# An antibody Fv against a clostridial acetyltransferase

The target is [ribosomal protein bS18]-alanine N-acetyltransferase from Clostridia, possibly a single domain of it.

Target sequence: MMIRPMQESDLSTILEIEHACFPAPWAPQSFVSELRDNEYARYFCLEHEGNIIGYMGLWFILEEGHITNVAIAPGYQGMGGGEFLMRSVIDLMVKEGMERMTLEVRASNVSAQRLYERLGFATAGVRKGYYSDNREDALIMWLDIGKE

Starting Fv, numbered sequentially along each chain: VH: EVQLQQSGPELVQPGASVKISCKTSGYTFTFSTMHWVKQSHGKSLEWIGGIKQFNGETSYKQSFKDKATLTVDKSSSTAYMELNSLTSEDSAVYYCATLEFKYWGQGTLVTVSA VL: DILLTQSPAILSVSPGERVSFSCRASQSIDISLHWFQQRINGSPRLLIEYADISISGIPSRFSGSGSGTDFTLTINSVESEDIADYYCQQLYSTVTTFGSGTKLEIK

In silico complex, binder last:
């Protein structure tokens, strides 16, 4: 497995993953806008055997990474791809000066929470009713870098 | 390299059914939708329907809902389309396509004898 | 269903000329429009995805533009191998549709 920057030519594959993973996938124009117009955006593809099987995005603002999305295609989940993707991106962003990273995760998504905890994230708060589809709470998790 | 290989031409009688296969070779995109497209001689392309390869979820153009049945066999990386109650208006080339129509099969000619 | 109107039905040009194909949608489809080439007896070949994104392996003389309802495919300098039918496709709706096509003829 390897990671690389997302390119516009990846869009069809990324949208297939979006449609497979989420009931309300991002519109194509949202990804194009992030890649063309948002100087803070950092988007990465996870490759396995030469094919994209997942992606991750964040906004890097000053010293903070704010994760926008993490997705692994169905059929490739449970292979350690999510952990590999996130560790690889964290390592790259630390080289660019990132000192902390944050994300939101569903309170019900225990497997993702365990992954984030293995990566060093800790819960710092809760946003009540955050997810518009079912009004589920979000856990706010932070990763602090540089003490280890 | 990804390739979509369709089954060979079919000559069938009115009222019969036909089942067309589309086998993916190379890296398979099990998360993607396999689409089916009809092209009558000298006409444009017409979408029939699609099937999500990983869970079998289907969608159909309304006009094909009672005509076509889409299935997949994940173990063989093969998608299928069955066309029933064939008439001369079903004579066409049928394509499979995937990854948002980036990869296409070679087409399967179906001829319904008049 | 979203209707795609392609014009003209036939384009007849000389080698080396610049040619443009028009596709108009019956409603806004943002950037969700693909362009295809289909040579005689061939399968459709994707040229441009999402209005203006180039496909690897497609000659650089092909380019796309537009958003919303009006879209254009351009061949900067037509070559004899470009003799084909050209189709647009919208992917905005789950029920995807194709235009009626434009035939390119080379004088």
């Amino acid at each position: 497995m390897m990671i690389r920057p997302m390119q516009e030519s990846d869009l069809s594959t990324i949208l297939e993953i979006e449609h497979a993973c989420f009931p309300a996938p991002w519109a194509p124009q949202s990804f194009v806008s992030e890649l063309r117009d948002n100087e803070y955006a950092r988007y990465f593809c996870l490759e396995h055997e030469g094919n994209i099987i997942g992606y991750m995005g964040l906004w890097f603002i000053l010293e903070e990474g704010h994760i926008t999305n993490v997705a692994i295609a169905p059929g490739y989940q449970g292979m350690g791809g999510g952990e590999f993707l996130m560790r690889s991106v964290i390592d790259l962003m630390v080289k660019e000066g990132m000192e902390r990273m944050t994300l939101e995760v569903r309170a019900s998504n225990v497997s993702a929470q365990r992954l984030y905890e293995r990566l060093g994230f800790a819960t710092a708060g809760v946003r009540k009713g955050y997810y518009s589809d079912n009004r589920e709470d979000a856990l706010i998790m932070w990763l602090d870098i540089g003490k280890e | 390299e990804v390739q979509l290989q369709q089954s060979g031409p079919e000559l069938v009688q009115p009222g019969a059914s036909v089942k067309i296969s589309c086998k993916t070779s190379g890296y398979t995109f099990t998360f993607s939708t396999m689409h089916w497209v009809k092209q009558s001689h000298g006409k444009s392309l017409e979408w029939i329907g699609g099937i999500k390869q990983f869970n079998g979820e289907t969608s159909y153009k309304q006009s094909f809902k009672d005509k076509a049945t889409l299935t997949v066999d994940k173990s063989s990386s093969t998608a299928y389309m069955e066309l029933n109650s064939l008439t001369s208006e079903d004579s066409a080339v049928y394509y499979c396509a995937t990854l948002e129509f980036k990869y296409w099969g070679q087409g399967t000619l179906v001829t319904v004898s008049a | 269903d979203i209707l795609l109107t392609q014009s003209p039905a036939i384009l007849s040009v000389s080698p080396g000329e610049r040619v443009s194909f028009s596709c108009r949608a019956s409603q806004s489809i943002d950037i969700s429009l693909h362009w295809f080439q289909q040579r005689i007896n061939g399968s459709p070949r994707l040229l441009i995805e999402y209005a203006d994104i180039s496909i690897s392996g497609i000659p650089s003389r092909f380019s796309g533009s537009g958003s919303g309802t009006d879209f254009t495919l351009t061949i900067n300098s037509v070559e004899s191998e470009d003799i084909a039918d050209y189709y647009c496709q919208q992917l905005y709706s789950t029920v995807t549709t194709f235009g009626s096509g434009t035939k390119l003829e080379i004088k």

All structures here are modeled, and every effect on binding is a prediction rather than a measurement.

## CDR-H1 and the light-chain loops

The first candidate, heavy-chain p.Phe31Leu, is predicted to bind far more loosely than the parent sequence, meaning the best design so far. The phenylalanine rests against target Thr13, Glu16, Ile17 and Ala73, whereas leucine meets only Tyr76. Heavy-chain Tyr27 also loses target Asn51 and Tyr76, so the broad ring probably helps seat the whole loop.

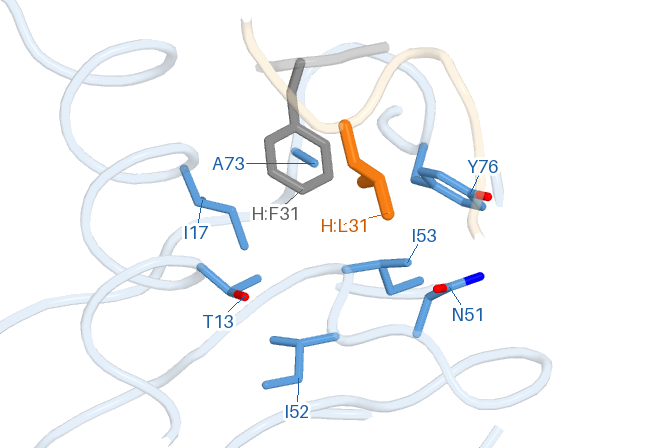
Heavy-chain p.Phe31Leu near target Thr13, Ile17, Ala73 and Tyr76, with the old side chain gray, the new one orange and target residues blue. The close-ups each come from a single predicted structure, whose polar contacts are dashed; some don't hold up in repeat predictions, and the text doesn't count them.

Light-chain p.Ile53Pro is predicted to be strongly unfavorable. The isoleucine lies against target Glu8, while the mutant cannot be placed reliably. Proline restricts the backbone and lacks an amide hydrogen, so it may distort CDR-L2.

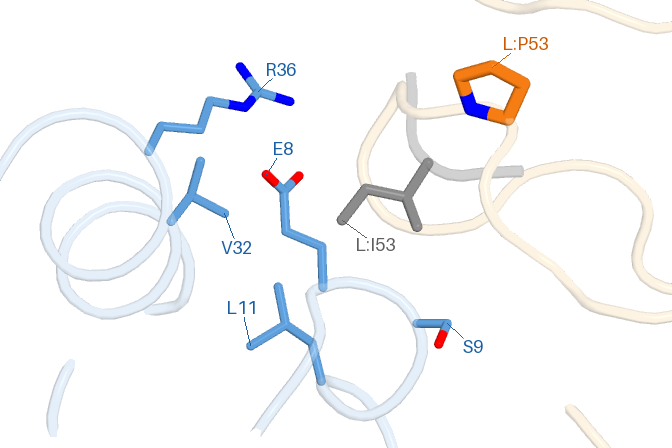
Light-chain p.Ile53Pro with target Glu8, Ser9 and Leu11.

The binder bearing light-chain p.Tyr50Trp is expected to stick better than the parent sequence, and replaces it. Tryptophan keeps tyrosine's contacts with target Leu11, Leu15 and Pro28 and adds a hydrogen bond to Ser12. An indole plausibly suits this greasy patch with a polar edge. Heavy-chain Glu100 also gains a hydrogen bond to target His19, although it now sits near the like-charged Glu16.

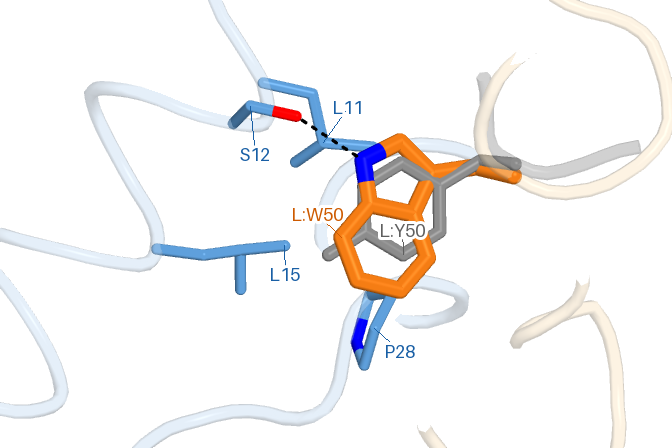
Light-chain p.Tyr50Trp with target Leu11, Ser12, Leu15 and Pro28.

For light-chain p.Ile31Asp, the predicted verdict is strongly unfavorable. Isoleucine covers target Pro28, Gln29 and Val32; with aspartate, the model finds no dependable pose. Burying a carboxylate on this largely nonpolar surface would probably shed bound water with little in return.

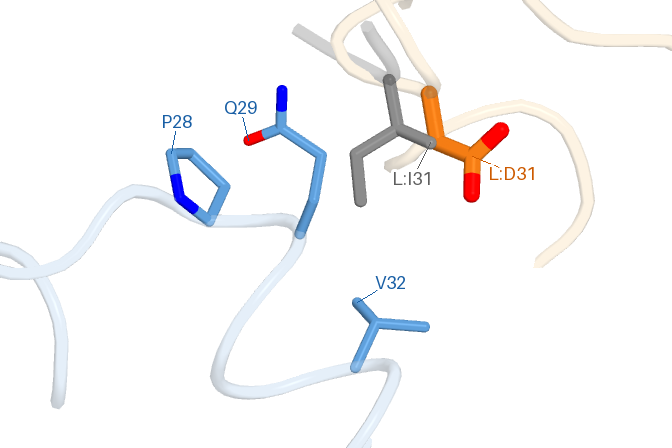
Light-chain p.Ile31Asp with target Pro28, Gln29 and Val32.

Predicted affinity following heavy-chain p.Tyr27Glu + p.Ser32Lys + light-chain p.Ile53Arg falls far below that of the parent sequence. The Fv docks differently, and heavy-chain position 27 gives up target Asn51 and Tyr76. Heavy-chain Lys32 trades target Glu16 for Trp59, Ile67 and a salt bridge to Glu104. Light-chain Arg53 leaves target Glu8 for Trp142 and a salt bridge to Asp144, close to the positive Arg100. The new ion pairs apparently cannot replace the original interface, though no single mutation can be blamed.

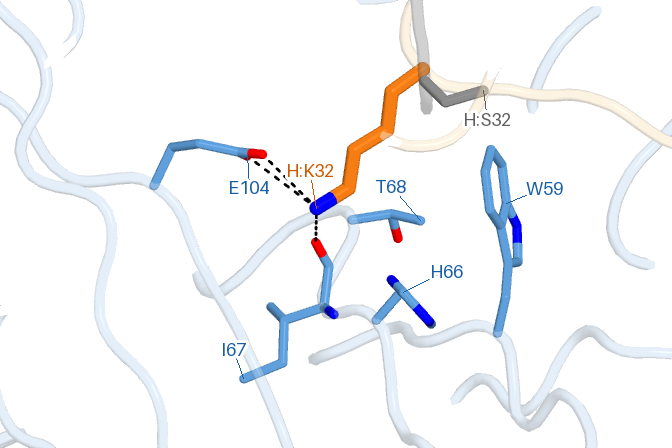
Heavy-chain p.Ser32Lys with target Trp59, Ile67 and Glu104, the old binder laid onto the new pose.

## The heavy-chain loops around target Glu16

Heavy-chain p.Lys52Thr likely binds more loosely than the parent sequence in the model. Lysine donates a hydrogen bond to the backbone of target His19, which threonine seems too short to reach. The effect spreads: heavy-chain Ser32 loses its contact with target Glu16, while heavy-chain Leu99 and Glu100 lose hydrogen bonds to target Glu16 and His19, respectively.

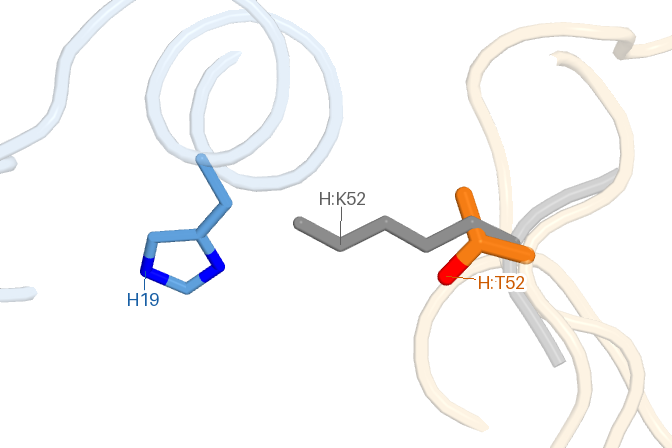
Heavy-chain p.Lys52Thr with target His19.

Heavy-chain p.Ser32Ala + p.Phe54His + light-chain p.Asp30Glu is predicted to be favorable, and all three mutations enter the parent sequence. Heavy-chain position 32 still meets target Glu16, heavy-chain 54 still meets Ala20 and Pro74, and light-chain 30 still meets Gln29. These unchanged contacts do not explain the gain, and the credit belongs to the set.

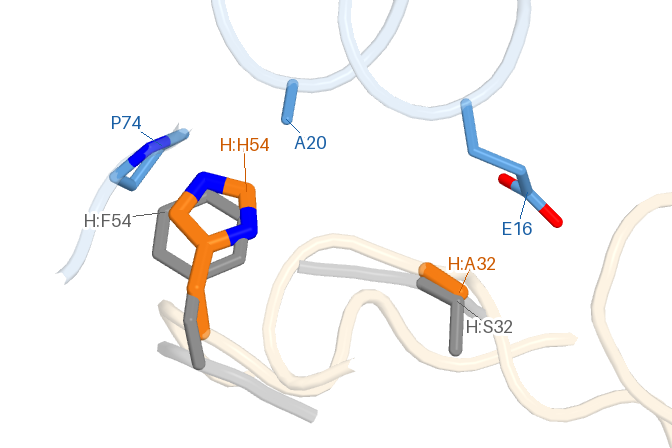
Heavy-chain p.Phe54His and p.Ser32Ala with target Glu16, Ala20 and Pro74.

The binder bearing heavy-chain p.Leu99His is expected to stick less well than the parent sequence. The CDR-H3 backbone keeps its hydrogen bond to target Glu16, but leucine's packing against Thr13 and Glu16 disappears. A flat, polar imidazole seems a poor substitute for branched hydrocarbon here.

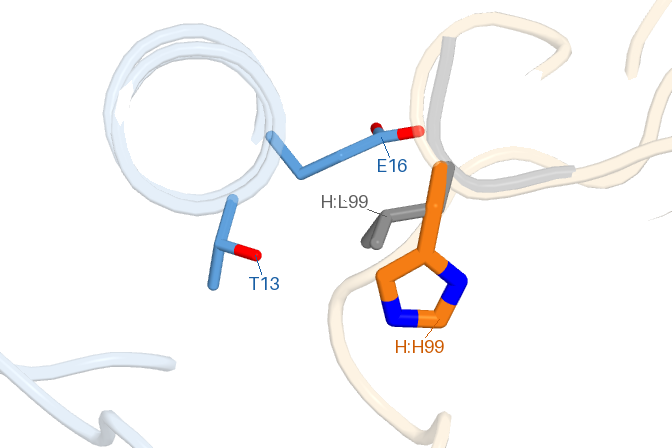
Heavy-chain p.Leu99His with target Thr13 and Glu16.

Looking at heavy-chain p.Thr30Val, the predicted verdict is neutral, and the parent sequence stands. Threonine only grazes target Pro74. The similarly shaped valine also brushes Gly75 and Tyr76, and heavy-chain Phe31 picks up target Tyr76. Such peripheral contacts appear to add little.

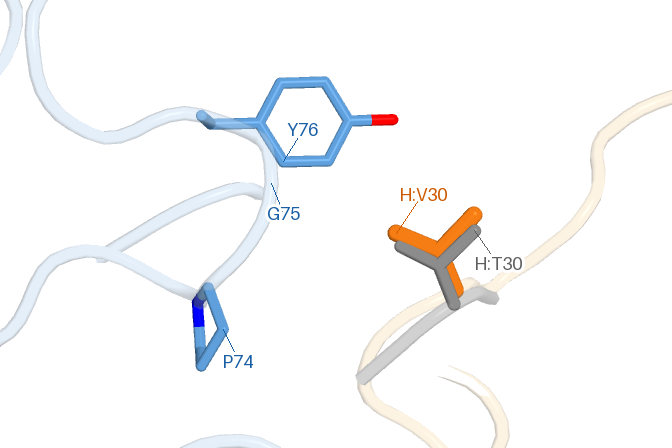
Heavy-chain p.Thr30Val with target Pro74, Gly75 and Tyr76.

After heavy-chain p.Ala32Pro, predicted affinity drops sharply relative to the parent sequence. Alanine fits against target Glu16, but the proline mutant has no trustworthy docking. Its ring may bend CDR-H1 between heavy-chain Phe31 and Thr33, whose backbone hydrogen-bonds to that same glutamate.

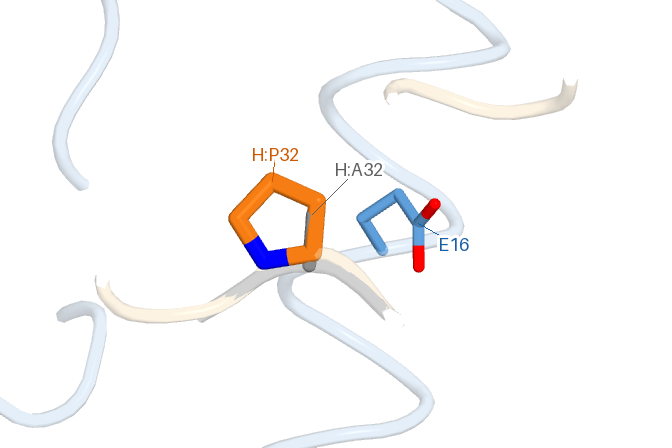
Heavy-chain p.Ala32Pro with target Glu16, the variant laid onto the earlier design's pose.

## The surfaces around target Pro74 and Pro28

Heavy-chain p.Thr30Val + p.His54Tyr + light-chain p.Ser32Val is predicted to bind more loosely than the parent sequence. Heavy-chain Val30 again skims the target's Pro74 loop, and heavy-chain Tyr54 keeps target Pro74 but swaps Ala20 for Gly75. Light-chain Val32 presses on target Pro28, which serine only grazes. Despite gains elsewhere, light-chain Trp50 loses its bond to target Ser12, and light-chain Glu30 loses target Gln29. Since p.Thr30Val alone is neutral, suspicion falls on the other mutations or the combination.

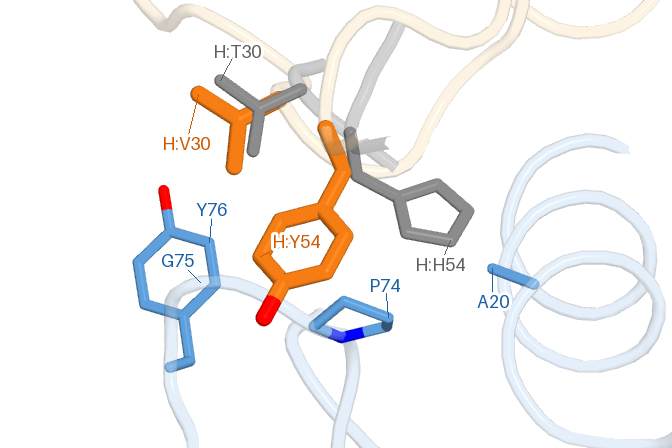
Heavy-chain p.His54Tyr and p.Thr30Val with target Ala20, Pro74, Gly75 and Tyr76.

Light-chain p.Trp50Tyr is predicted to be unfavorable. Tyrosine still covers target Leu11, Leu15 and Pro28, but the hydrogen bond to Ser12 goes, as does the contact between light-chain Glu30 and target Gln29. Heavy-chain Glu100 gains target Leu15 and escapes repulsion from Glu16, apparently without compensating. This reversal supports tryptophan in a second background.

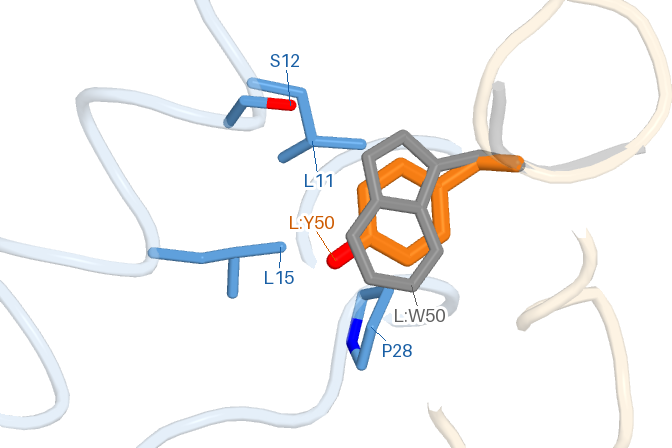
Light-chain p.Trp50Tyr with target Leu11, Ser12, Leu15 and Pro28.

The candidate bearing heavy-chain p.Tyr27Gln + p.Phe31Leu + light-chain p.Ile31Ser is expected to stick less well than the parent sequence. The Fv adopts another pose, abandoning the original partners of all three positions. Heavy-chain Gln27 meets target Glu39 and Tyr40, heavy-chain Leu31 meets Trp26, Glu34 and Trp59, and light-chain Ser31 merely grazes Ala124. Shrinking several hydrophobic anchors together may unseat the binder, but their separate effects cannot be read here.

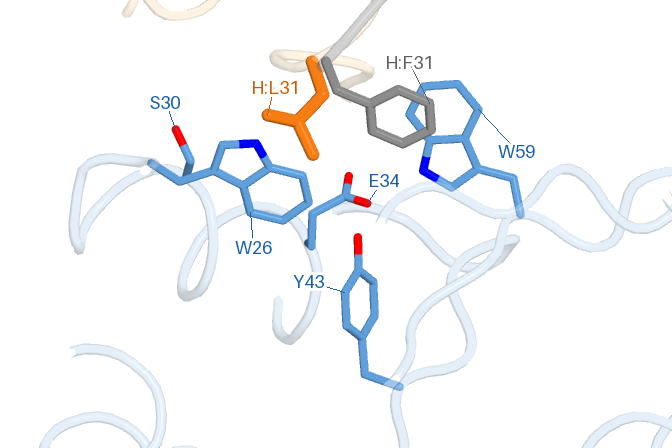
Heavy-chain p.Phe31Leu with target Trp26, Glu34 and Trp59, the old binder laid onto the new pose.

For heavy-chain p.His54Lys, the predicted verdict is unfavorable. Histidine rests on target Ala20 and Pro74, whereas lysine finds no lasting partner, although heavy-chain Phe31 gains target Tyr76. A long, charged side chain probably suits this small nonpolar patch poorly.

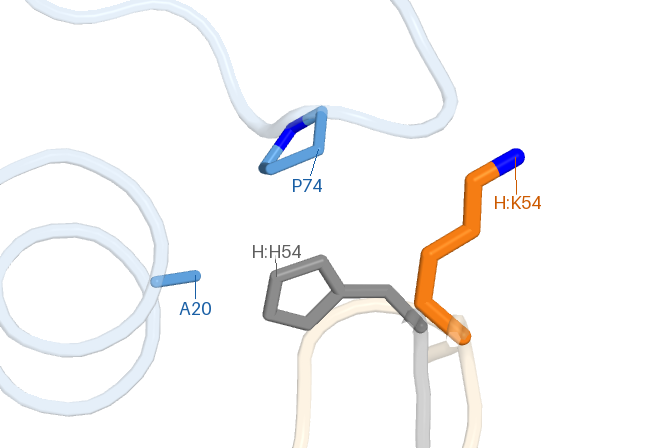
Heavy-chain p.His54Lys with target Ala20 and Pro74.

Predicted affinity following heavy-chain p.His54Asn is about maintained, so the parent sequence keeps histidine. Asparagine loses target Ala20 and only brushes Pro74. Ring packing therefore seems dispensable, which suggests that lysine's penalty comes from its charge or length more than from lost contact.

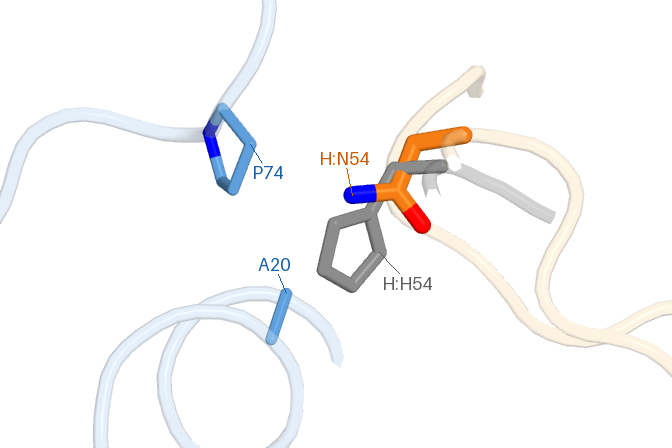
Heavy-chain p.His54Asn with target Ala20 and Pro74.

## CDR-H3 and its neighbors along the target helix

Heavy-chain p.Glu100Met is predicted to bind more tightly than the parent sequence and is carried forward. Methionine retains the contacts with target Ser12 and Glu16, including the backbone hydrogen bond, and also reaches Leu15. It removes a negative charge beside target Glu16 as well, so less repulsion and better nonpolar packing probably both help.

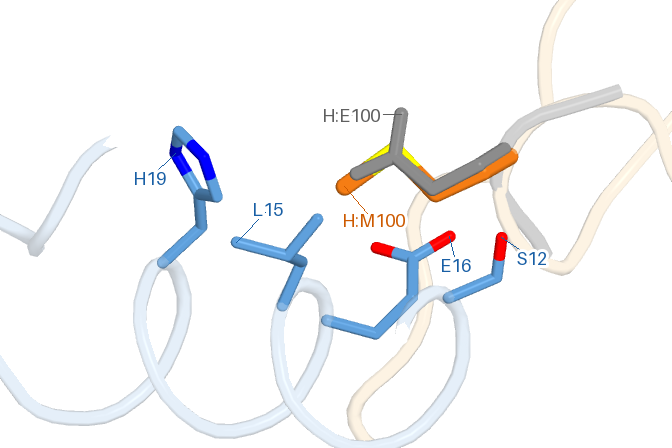
Heavy-chain p.Glu100Met with target Ser12, Leu15, Glu16 and His19.

Heavy-chain p.Thr28Asn + light-chain p.Ile29Val + p.Trp50Tyr is predicted to be unfavorable and is not kept. Heavy-chain Asn28 gains a glancing contact with target Tyr76, light-chain position 29 stays off the target, and light-chain Tyr50 again lacks the bond to target Ser12. Heavy-chain Lys102 gains a bond to the target's Ser9 backbone, but heavy-chain Lys52 loses target His19 and light-chain Glu30 loses target Gln29. Tyrosine is a plausible contributor, given its earlier result alone.

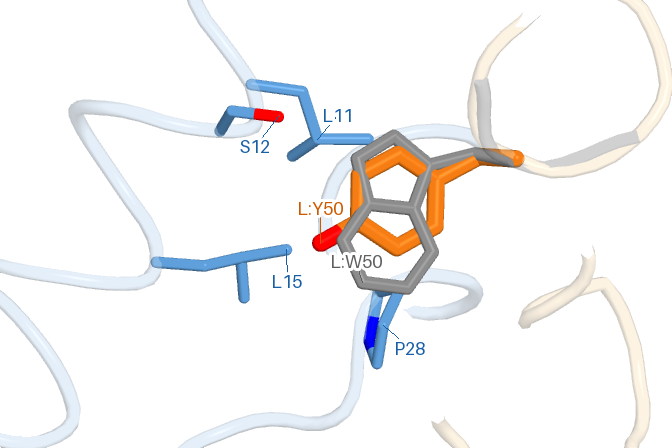
Light-chain p.Trp50Tyr with target Leu11, Ser12, Leu15 and Pro28.

## The interface as a whole

The best design carries heavy-chain p.Ser32Ala + p.Phe54His + p.Glu100Met and light-chain p.Asp30Glu + p.Tyr50Trp. It is predicted to bind far better than the starting Fv, with a confidently modeled interface.

Final sequence: VH: EVQLQQSGPELVQPGASVKISCKTSGYTFTFATMHWVKQSHGKSLEWIGGIKQHNGETSYKQSFKDKATLTVDKSSSTAYMELNSLTSEDSAVYYCATLMFKYWGQGTLVTVSA VL: DILLTQSPAILSVSPGERVSFSCRASQSIEISLHWFQQRINGSPRLLIEWADISISGIPSRFSGSGSGTDFTLTINSVESEDIADYYCQQLYSTVTTFGSGTKLEIK

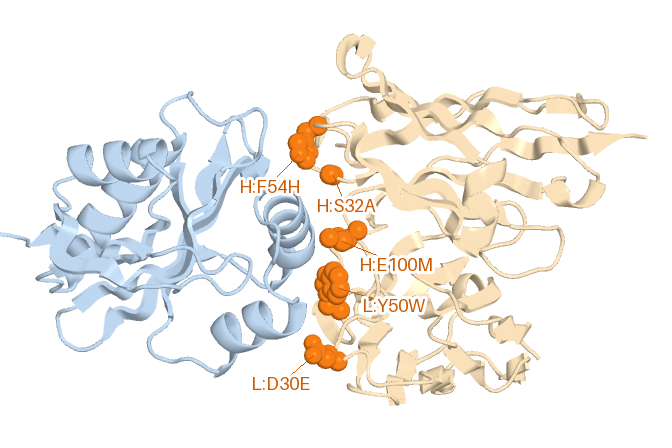
The final complex, with the target pale blue, the binder pale orange and side chains that differ from the start as orange spheres.

The predictions favor a binder centered on the target helix around Glu16. The backbones of heavy-chain Thr33, Leu99 and Met100 hydrogen-bond to that glutamate, with a small side chain at heavy-chain 32 beside it. Hydrophobic groups surround this polar center: phenylalanine at heavy-chain 31, leucine at 99 and methionine at 100. Heavy-chain 52 favors lysine, long enough to reach the target's His19 backbone.

On the light chain, the models favor tryptophan at 50, covering target Leu11, Leu15 and Pro28 while bonding to Ser12, and nonpolar isoleucine at 31 against target Pro28 and Val32. Heavy-chain Tyr27 and light-chain Glu49, Asp52 and Ile53 also hold the target, though their side-chain needs are less well explored. There is more latitude at heavy-chain 30, which accepts threonine or valine, and heavy-chain 54, which accepts histidine or asparagine.

The predictions argue against proline at heavy-chain 32 or light-chain 53, charge at light-chain 31, lysine at heavy-chain 54, an acidic side chain beside target Glu16, and shrinking the aromatic anchors.